# Ranking nanobody variants against a Planctomycetaceae STAS domain

The target is a STAS domain-containing protein from Planctomycetaceae.

Target sequence: MVENLEIFEVEVSAPNLVVVPQGSTLQFLYSNVQTESNKVLRLFDAPEIKNVIIDLSKVDYLDSIIIGSIIRLLQRARQTGGQAVFCNACENMQNILKCIKVGSLWPLFETREEAIAAINAN

Starting nanobody, numbered sequentially rather than by an antibody scheme: QLQLVESGGGLVQAGGSMRLSCAASGFSNVFRYGWHRQAPGKQRELVAKIVADSTYYDDSVKGRFTISRDNTKNTVYLQMNSLKVEDTAVYYCAAYTLGLRGTEEYWGQGTQVTVSS

Here is the predicted structure of the unmutated complex.
């Protein structure tokens, strides 16, 4: 189901889905980005998956192709009534999210633990 | 009405102990509690925080202070042992919730802790 992922590492702990981007498009073929993104989106077909946490701990830059795929995941979780958040962004990633106004649309937590705690408190 | 009310502060001799309490009323979705302190002429600093079952302490208080919470009473505590004169400050309770547009931060009015030598 989530086998053969290179661009996104995925950790499932229902109702939470943690998605860890591994790098930008220059490291991966564009067709693989769409394929992997669709595989991850399909996890929301399971009714026990509600929330998505984008963990940015592995990256200090993401291009518009990968960011677009991440936004699709965040929107999917919110559309089904779940929470959608970021965590673990280094200073450079925080600046990127601010410049493209993504950080004002979805909350950013310092750590994964705080993101999970905030979601679970809701 | 969302409200944080600190209590338990006062005067204590160096080497002594004191327990601060923070009663959180009206909250149902706090994911992090913190104790902060502000000494005269200094900026407010984080002393301890609790997120779910995980705790964090500033190096200056590790081994001496313990943060804990009682979810049935919606109350968070700071147990302060082996108090030093440099622990003298106003101590503030903070609560953090996840709102529709991000994290919301709430503060109490503070309680004075004075450690005499």
């Amino acid at each position: 189901m989530v086998e053969n992922l290179e661009i996104f590492e995925v950790e499932v702990s229902a109702p939470n889905l943690v998605v860890v981007p591994q790098g930008s498009t220059l490291q991966f073929l564009y067709s693989n980005v769409q394929t992997e993104s669709n595989k991850v989106l399909r996890l929301f077909d399971a009714p026990e998956i509600k929330n998505v946490i984008i963990d940015l701990s592995k990256v200090d830059y993401l291009d518009s192709i990968i960011i677009g795929s991440i936004i699709r995941l965040l929107q999917r979780a919110r559309q089904t009534g779940g929470q959608a958040v970021f965590c673990n962004a280094c200073e450079n990633m925080q600046n990127i999210l601010k410049c493209i106004k993504v950080g004002s649309l979805w909350p950013l937590f310092e750590t994964r633990e705080e993101a999970i705690a905030a979601i679970n408190a809701n | 009405q969302l409200q944080l009310v600190e209590s338990g502060g006062g005067l204590v001799q160096a080497g002594g102990s004191m327990r601060l309490s923070c009663a959180a009323s009206g909250f149902s979705n706090v994911f992090r509690y913190g104790w902060h302190r502000q000494a005269p002429g200094k900026q407010r600093e984080l002393v301890a925080k609790i997120v779910a079952d995980s705790t964090y302490y500033d190096d200056s208080v590790k081994g001496r202070f313990t943060i804990s919470r009682d979810n049935t009473k919606n109350t968070v505590y700071l147990q302060m042992n082996s108090l030093k004169v440099e622990d003298t400050a106003v101590y503030y309770c903070a609560a953090y919730t996840l709102g529709l547009r991000g994290t919301e931060e709430y503060w109490g009015q503070g309680t004075q802790v004075t450690v005499s030598s």

All structures and outcomes here come from computation, and none has been measured in the lab.

## Round 1: Val51Tyr

Val51, in the nanobody's CDR2, rests against Glu113 and Glu114 on a target helix. With tyrosine in its place the design ranks worse, so the starting nanobody remains the parent sequence. The variant cannot be placed reliably on the target, but a large ring plausibly fits poorly where a compact valine sits.

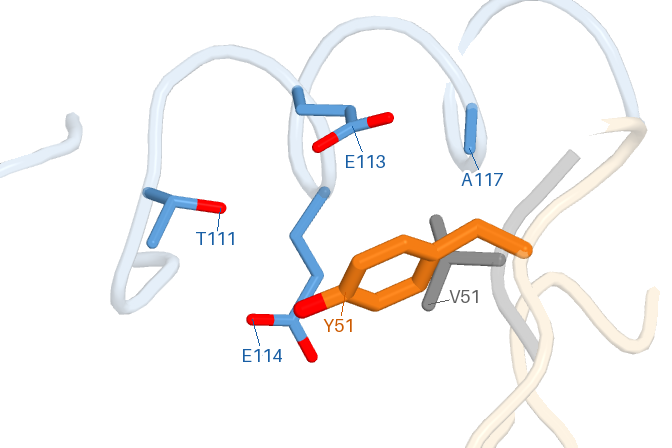
Val51Tyr near target Thr111, Glu113, Glu114 and Ala117, with the old side chain in gray, the new one in orange and target residues in blue. Each close-up shows one of several predicted models, with close polar atoms joined by dashes; a bond that most other predictions lack is treated as absent in the text.

## Round 2: Phe31Met

Phe31 in CDR1 covers a nonpolar patch formed by the target's Phe109, Ala117 and Ala118. Methionine ranks worse and is dropped. Its binding mode is uncertain, though a flexible chain may be a poor substitute for a flat, rigid ring on this surface.

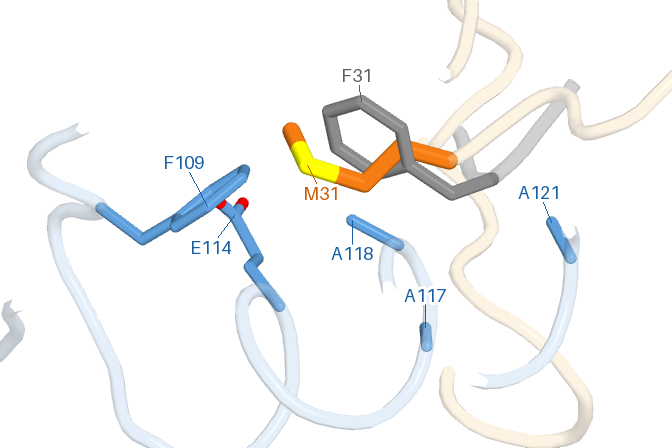
Phe31Met laid onto the parent's pose, with target Phe109, Glu114, Ala117, Ala118 and Ala121.

## Round 3: Asn29Asp and Lys49Tyr

Asn29 in CDR1 only grazes target Ala121 and Asn122, while Lys49 in CDR2 forms a salt bridge with target Glu114. Changing both gives a design that ranks worse, and neither change is kept.

There is no dependable pose to inspect. Removing a positive charge and adding a negative one could be unfavorable near an acidic helix, but the two effects cannot be separated.

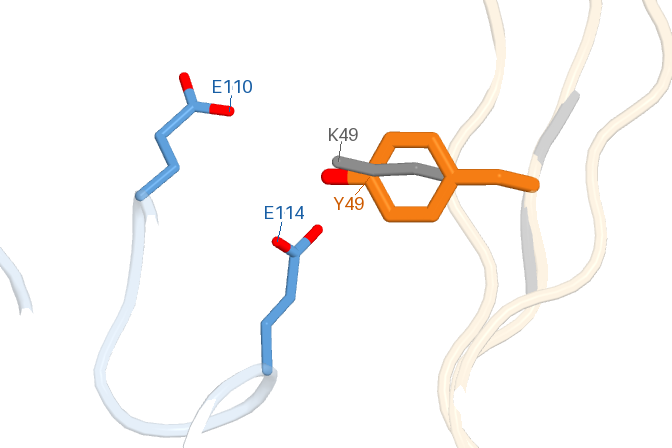
Lys49Tyr superimposed on the parent's pose, beside target Glu110 and Glu114.

## Round 4: Leu98Met

In CDR3, Leu98 lies against the target's Pro107, Phe109 and Ala118. The methionine variant ranks far better and becomes the parent sequence.

Met98 keeps those partners and also reaches target Gln83 and Asn122. Methionine is longer than leucine and unbranched, which probably lets it extend farther across the site while remaining hydrophobic.

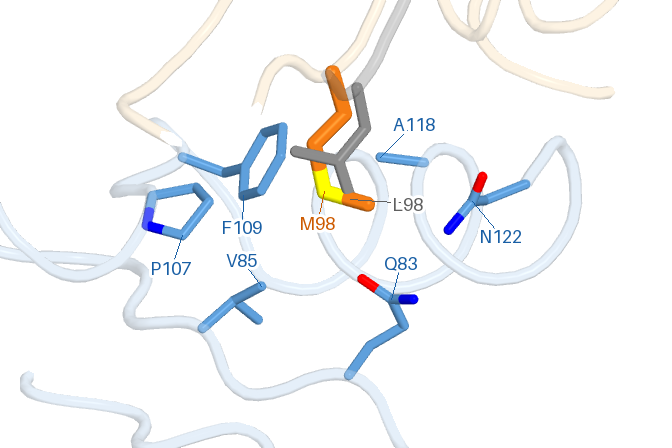
Leu98Met among target Gln83, Val85, Pro107, Phe109, Ala118 and Asn122.

## Round 5: Arg101Tyr

Arg101 in CDR3 makes only glancing contact with target Gly103 and Ser104. Tyrosine here ranks better, and it is carried forward alongside Met98.

Tyr101 settles against Leu105 in a target loop, and the nanobody's Thr103 picks up a contact with target Phe109. The likely gain is that a ring able to cover a leucine replaces a charged side chain with little to do.

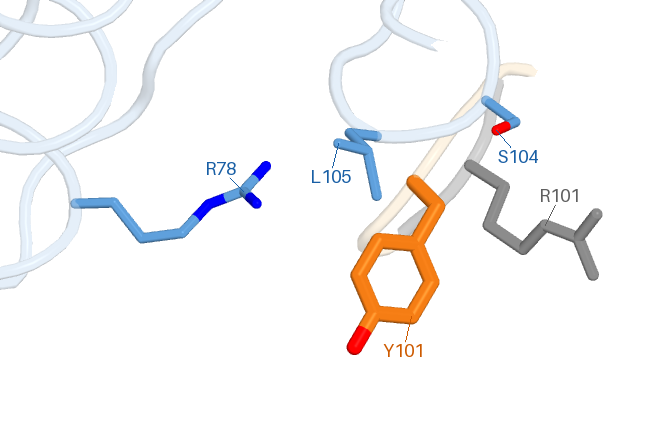
Arg101Tyr with target Arg78, Ser104 and Leu105.

## Round 6: Thr103Ala

Thr103 in CDR3 now touches target Phe109. Trimming it to alanine leaves the ranking about the same, and the parent sequence keeps threonine.

Ala103 still meets Phe109. Nanobody Tyr101 shifts from target Leu105 to Ser104 and gains a backbone-to-backbone hydrogen bond with Leu108. Meanwhile, hydrogen bonds are lost between nanobody Tyr56 and target Glu113, and between the nanobody's Leu100 backbone and target Arg78. These gains and losses may roughly cancel.

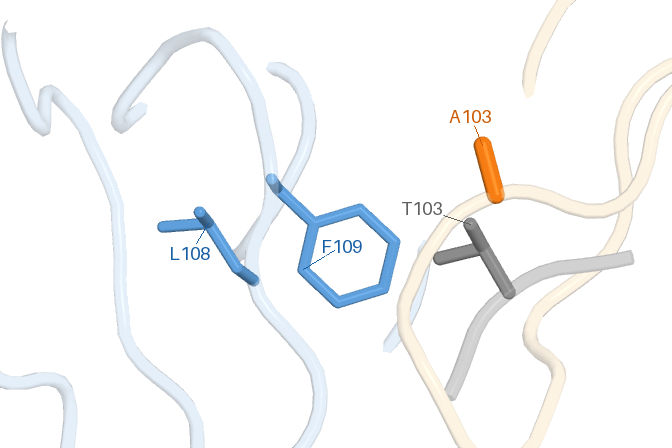
Thr103Ala next to target Leu108 and Phe109.

## Round 7: Met98Leu and Leu100Phe

Both changes fall in CDR3. Met98 contacts target Gln83, Pro107, Phe109, Ala118, Ile119 and Asn122, and Leu100 has its backbone hydrogen bond to target Arg78. The pair ranks far worse and is set aside.

Leu98 gives up Gln83, Ile119 and Asn122, while Phe100 leans on Arg78 without the hydrogen bond. Nanobody Val51 and Tyr56 also lose touch with target Glu113. Round 4 suggests that losing methionine explains much of the drop, although Phe100 may contribute.

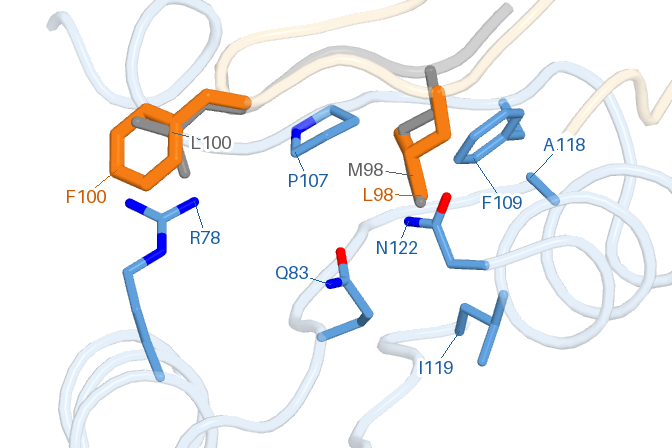
Met98Leu and Leu100Phe with target Arg78, Gln83, Pro107, Phe109, Ala118, Ile119 and Asn122.

## Round 8: Arg32Lys and Gly102Arg

Arg32 in CDR1 forms salt bridges with target Glu110 and Glu114, and Gly102 in CDR3 just brushes target Pro107. Together the changes rank better, so both enter the parent sequence.

Lys32 no longer pairs with Glu110, but it lies against Glu114 and keeps that salt bridge. Arg102 only skims target Ser104 and Pro107. A closer fit at Glu114 or the added positive charge could help, but neither change is tested alone.

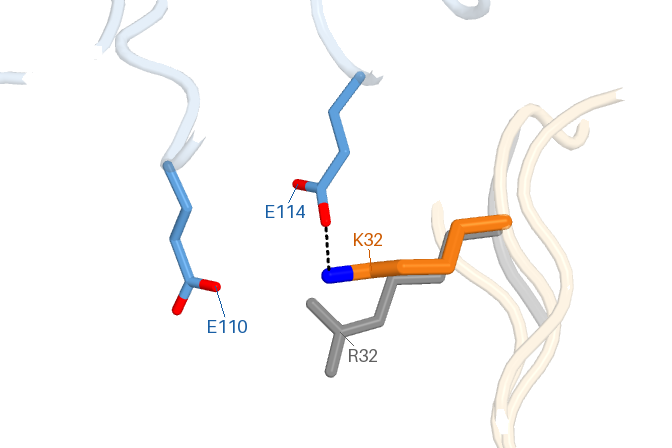
Arg32Lys beside target Glu110 and Glu114.

## Round 9: Met98Gln

Glutamine is a polar residue of similar length to Met98, which spans the target surface from Gln83 across Phe109 to Ile119 and Asn122. The result ranks far worse, and methionine stays.

Gln98 retains target Pro107, Phe109 and Ala118 and makes a backbone hydrogen bond with Asn122, but the packing against Gln83, Ile119 and Asn122 is gone. Nanobody Phe31 and Thr103 also lose contact with target Glu114 and Phe109, respectively. Taken with leucine, this suggests that the position needs both reach and nonpolar character.

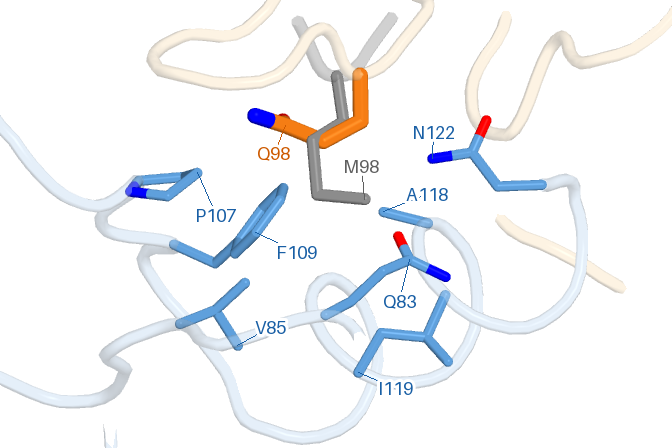
Met98Gln among target Gln83, Val85, Pro107, Phe109, Ala118, Ile119 and Asn122.

## Round 10: Phe31Tyr and Arg102Pro

Phe31 sits against target Phe109, Glu114, Ala117 and Ala118, whereas Arg102 lies at the fringe by target Ser104 and Pro107. This combination ranks far worse than the parent sequence and is discarded.

No trustworthy pose emerges. The tyrosine hydroxyl may be hard to accommodate on the nonpolar patch, proline may distort CDR3, or both may happen.

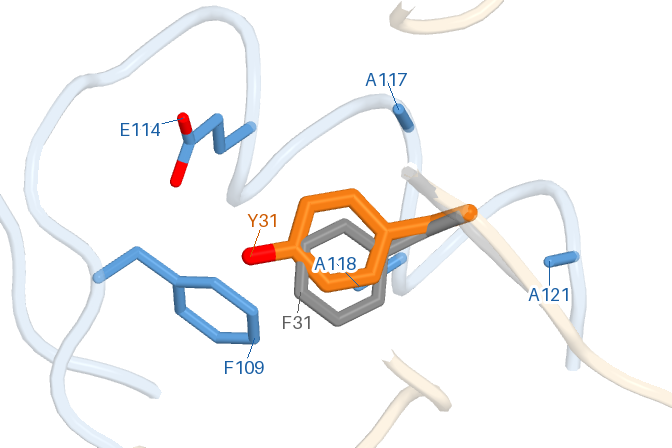
Phe31Tyr overlaid on the parent's pose, with target Phe109, Glu114, Ala117, Ala118 and Ala121.

## Round 11: Leu100Thr

Leu100 in CDR3 engages target Arg78 through a backbone hydrogen bond. Threonine ranks about level with it and is not adopted. The same bond persists with Thr100, which probably explains why this exchange of side chains matters so little.

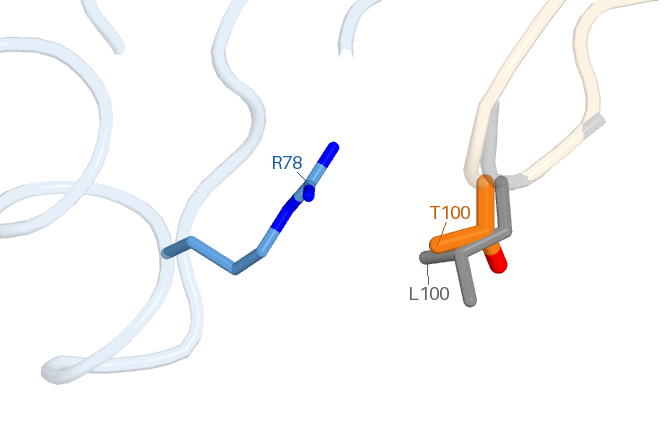
Leu100Thr beside target Arg78.

## Round 12: Phe31Leu

This change puts a smaller, branched hydrophobic group where the Phe31 ring meets target Phe109, Glu114, Ala117 and Ala118. It ranks far worse, so phenylalanine remains.

The modelled complex is too uncertain to show new contacts. Since methionine also falls short as a single change, hydrophobicity alone seems insufficient, and the ring's size and flatness probably matter.

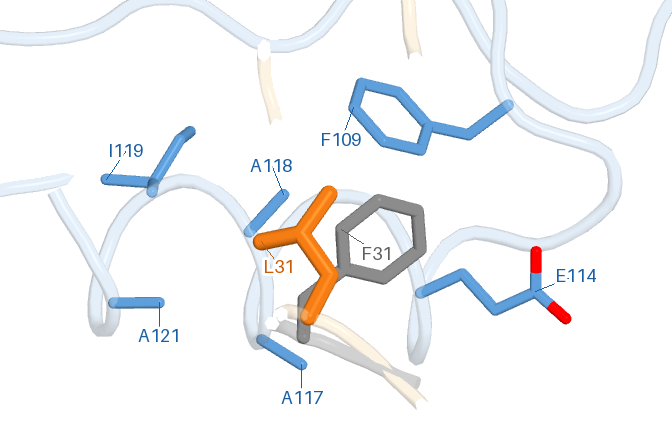
Phe31Leu placed on the parent's pose, with target Phe109, Glu114, Ala117, Ala118, Ile119 and Ala121.

## Round 13: Asn29Phe

In the current parent sequence, Asn29 of CDR1 rests on target Ala121 and hydrogen bonds to target Asn122. Swapping in phenylalanine ranks far worse, and the change is rejected.

Phe29 touches both residues but cannot supply the hydrogen bond, and nanobody Met98 loses its contact with Asn122. The ring appears to cost a polar interaction while disturbing nearby packing.

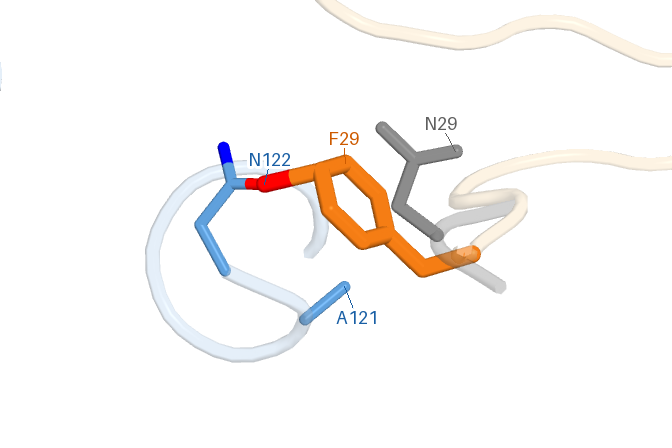
Asn29Phe with target Ala121 and Asn122.

## Round 14: Ser54Thr

Ser54 in CDR2 hydrogen bonds to target Glu113. The ranking is essentially unchanged with threonine, and serine is retained.

Thr54 preserves the bond and adds some packing against Glu113, while nanobody Asn29 slips off target Ala121. The hydroxyl common to serine and threonine is probably what counts.

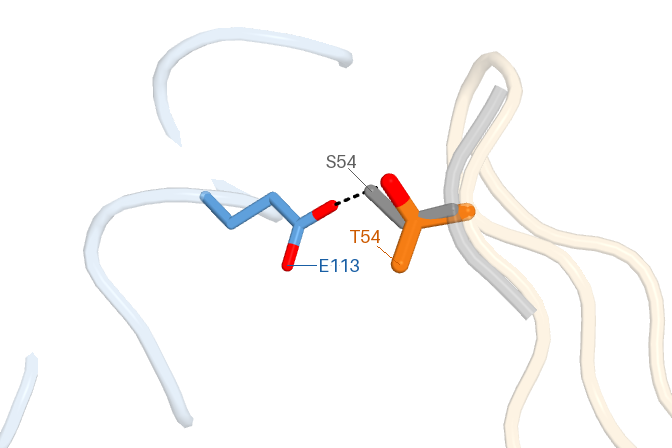
Ser54Thr next to target Glu113.

## Round 15: Asn29Tyr

Tyrosine brings a ring with a hydroxyl to the spot where Asn29 touches target Ala121 and bonds to Asn122. The design ranks worse and is not carried forward.

Tyr29 lies against both residues without a hydrogen bond, and nanobody Met98 loses target Ile119. The hydroxyl presumably sits too far out to replace the short amide.

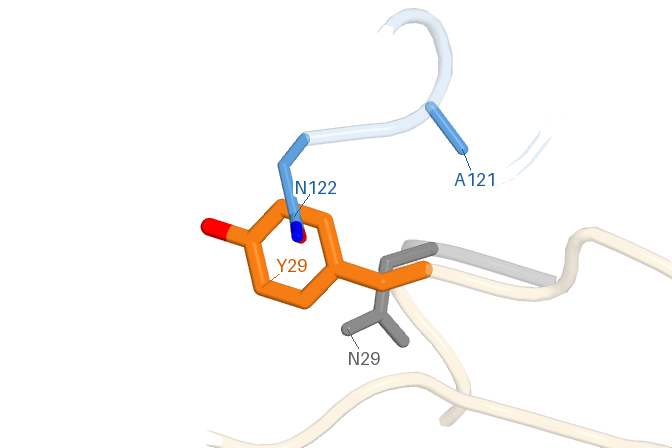
Asn29Tyr beside target Ala121 and Asn122.

## Round 16: Asn29Leu

Leucine is close in shape to Asn29 but offers only a nonpolar surface to that residue's target partners, Ala121 and Asn122. It ranks far worse, leaving asparagine in place.

Leu29 contacts only Asn122, and nanobody Met98 loses both Ile119 and Asn122 on the target. Phenylalanine, tyrosine and leucine all remove the hydrogen bond and erode Met98's packing, so the problem seems to go beyond bulk.

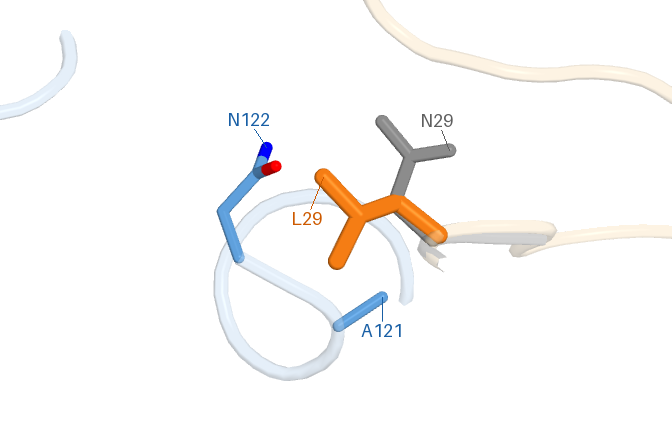
Asn29Leu near target Ala121 and Asn122.

## Round 17: Tyr101Phe

Tyr101 in CDR3 lies against target Leu105. Without its hydroxyl the design ranks about the same, and the parent sequence keeps tyrosine. Phe101 makes the same contact, suggesting that the ring does the work.

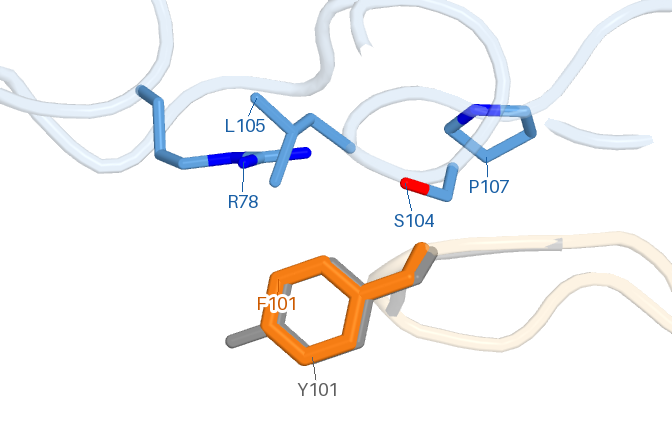
Tyr101Phe with target Arg78, Ser104, Leu105 and Pro107.

## The design with Arg32Lys, Leu98Met, Arg101Tyr and Gly102Arg

The best design overall is the parent sequence established in round 8. It ranks far better than the starting nanobody, and its interface is predicted with confidence.

Final sequence: QLQLVESGGGLVQAGGSMRLSCAASGFSNVFKYGWHRQAPGKQRELVAKIVADSTYYDDSVKGRFTISRDNTKNTVYLQMNSLKVEDTAVYYCAAYTMGLYRTEEYWGQGTQVTVSS

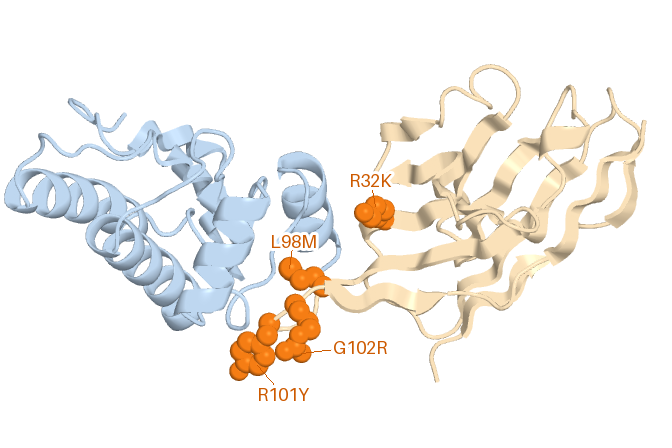
The whole final complex, with the target in pale blue, the nanobody in pale orange and the side chains that differ from the start as orange spheres.

## What this target wants from a binder

The predictions favor close nonpolar packing around target Phe109 and Ala118, supplied by nanobody positions 31 and 98. Position 31 prefers phenylalanine to methionine or leucine. Position 98 prefers long, unbranched methionine, with leucine and glutamine far behind.

Around that core, the models favor specific polar partners. Nanobody Asn29 hydrogen bonds to target Asn122, Lys32 and Lys49 pair with target Glu114, and serine or threonine at position 54 bonds to target Glu113. The lysines are varied only alongside other changes, so their individual importance is less certain.

At the edge, either tyrosine or phenylalanine at nanobody position 101 covers target Leu105. Position 100 accepts threonine with its backbone bond to target Arg78 intact, and position 103 tolerates alanine.

For predicted binding, avoid replacing the nanobody's Phe31 or Met98, putting aromatic or hydrophobic residues at position 29, or introducing a side chain as bulky as tyrosine at position 51.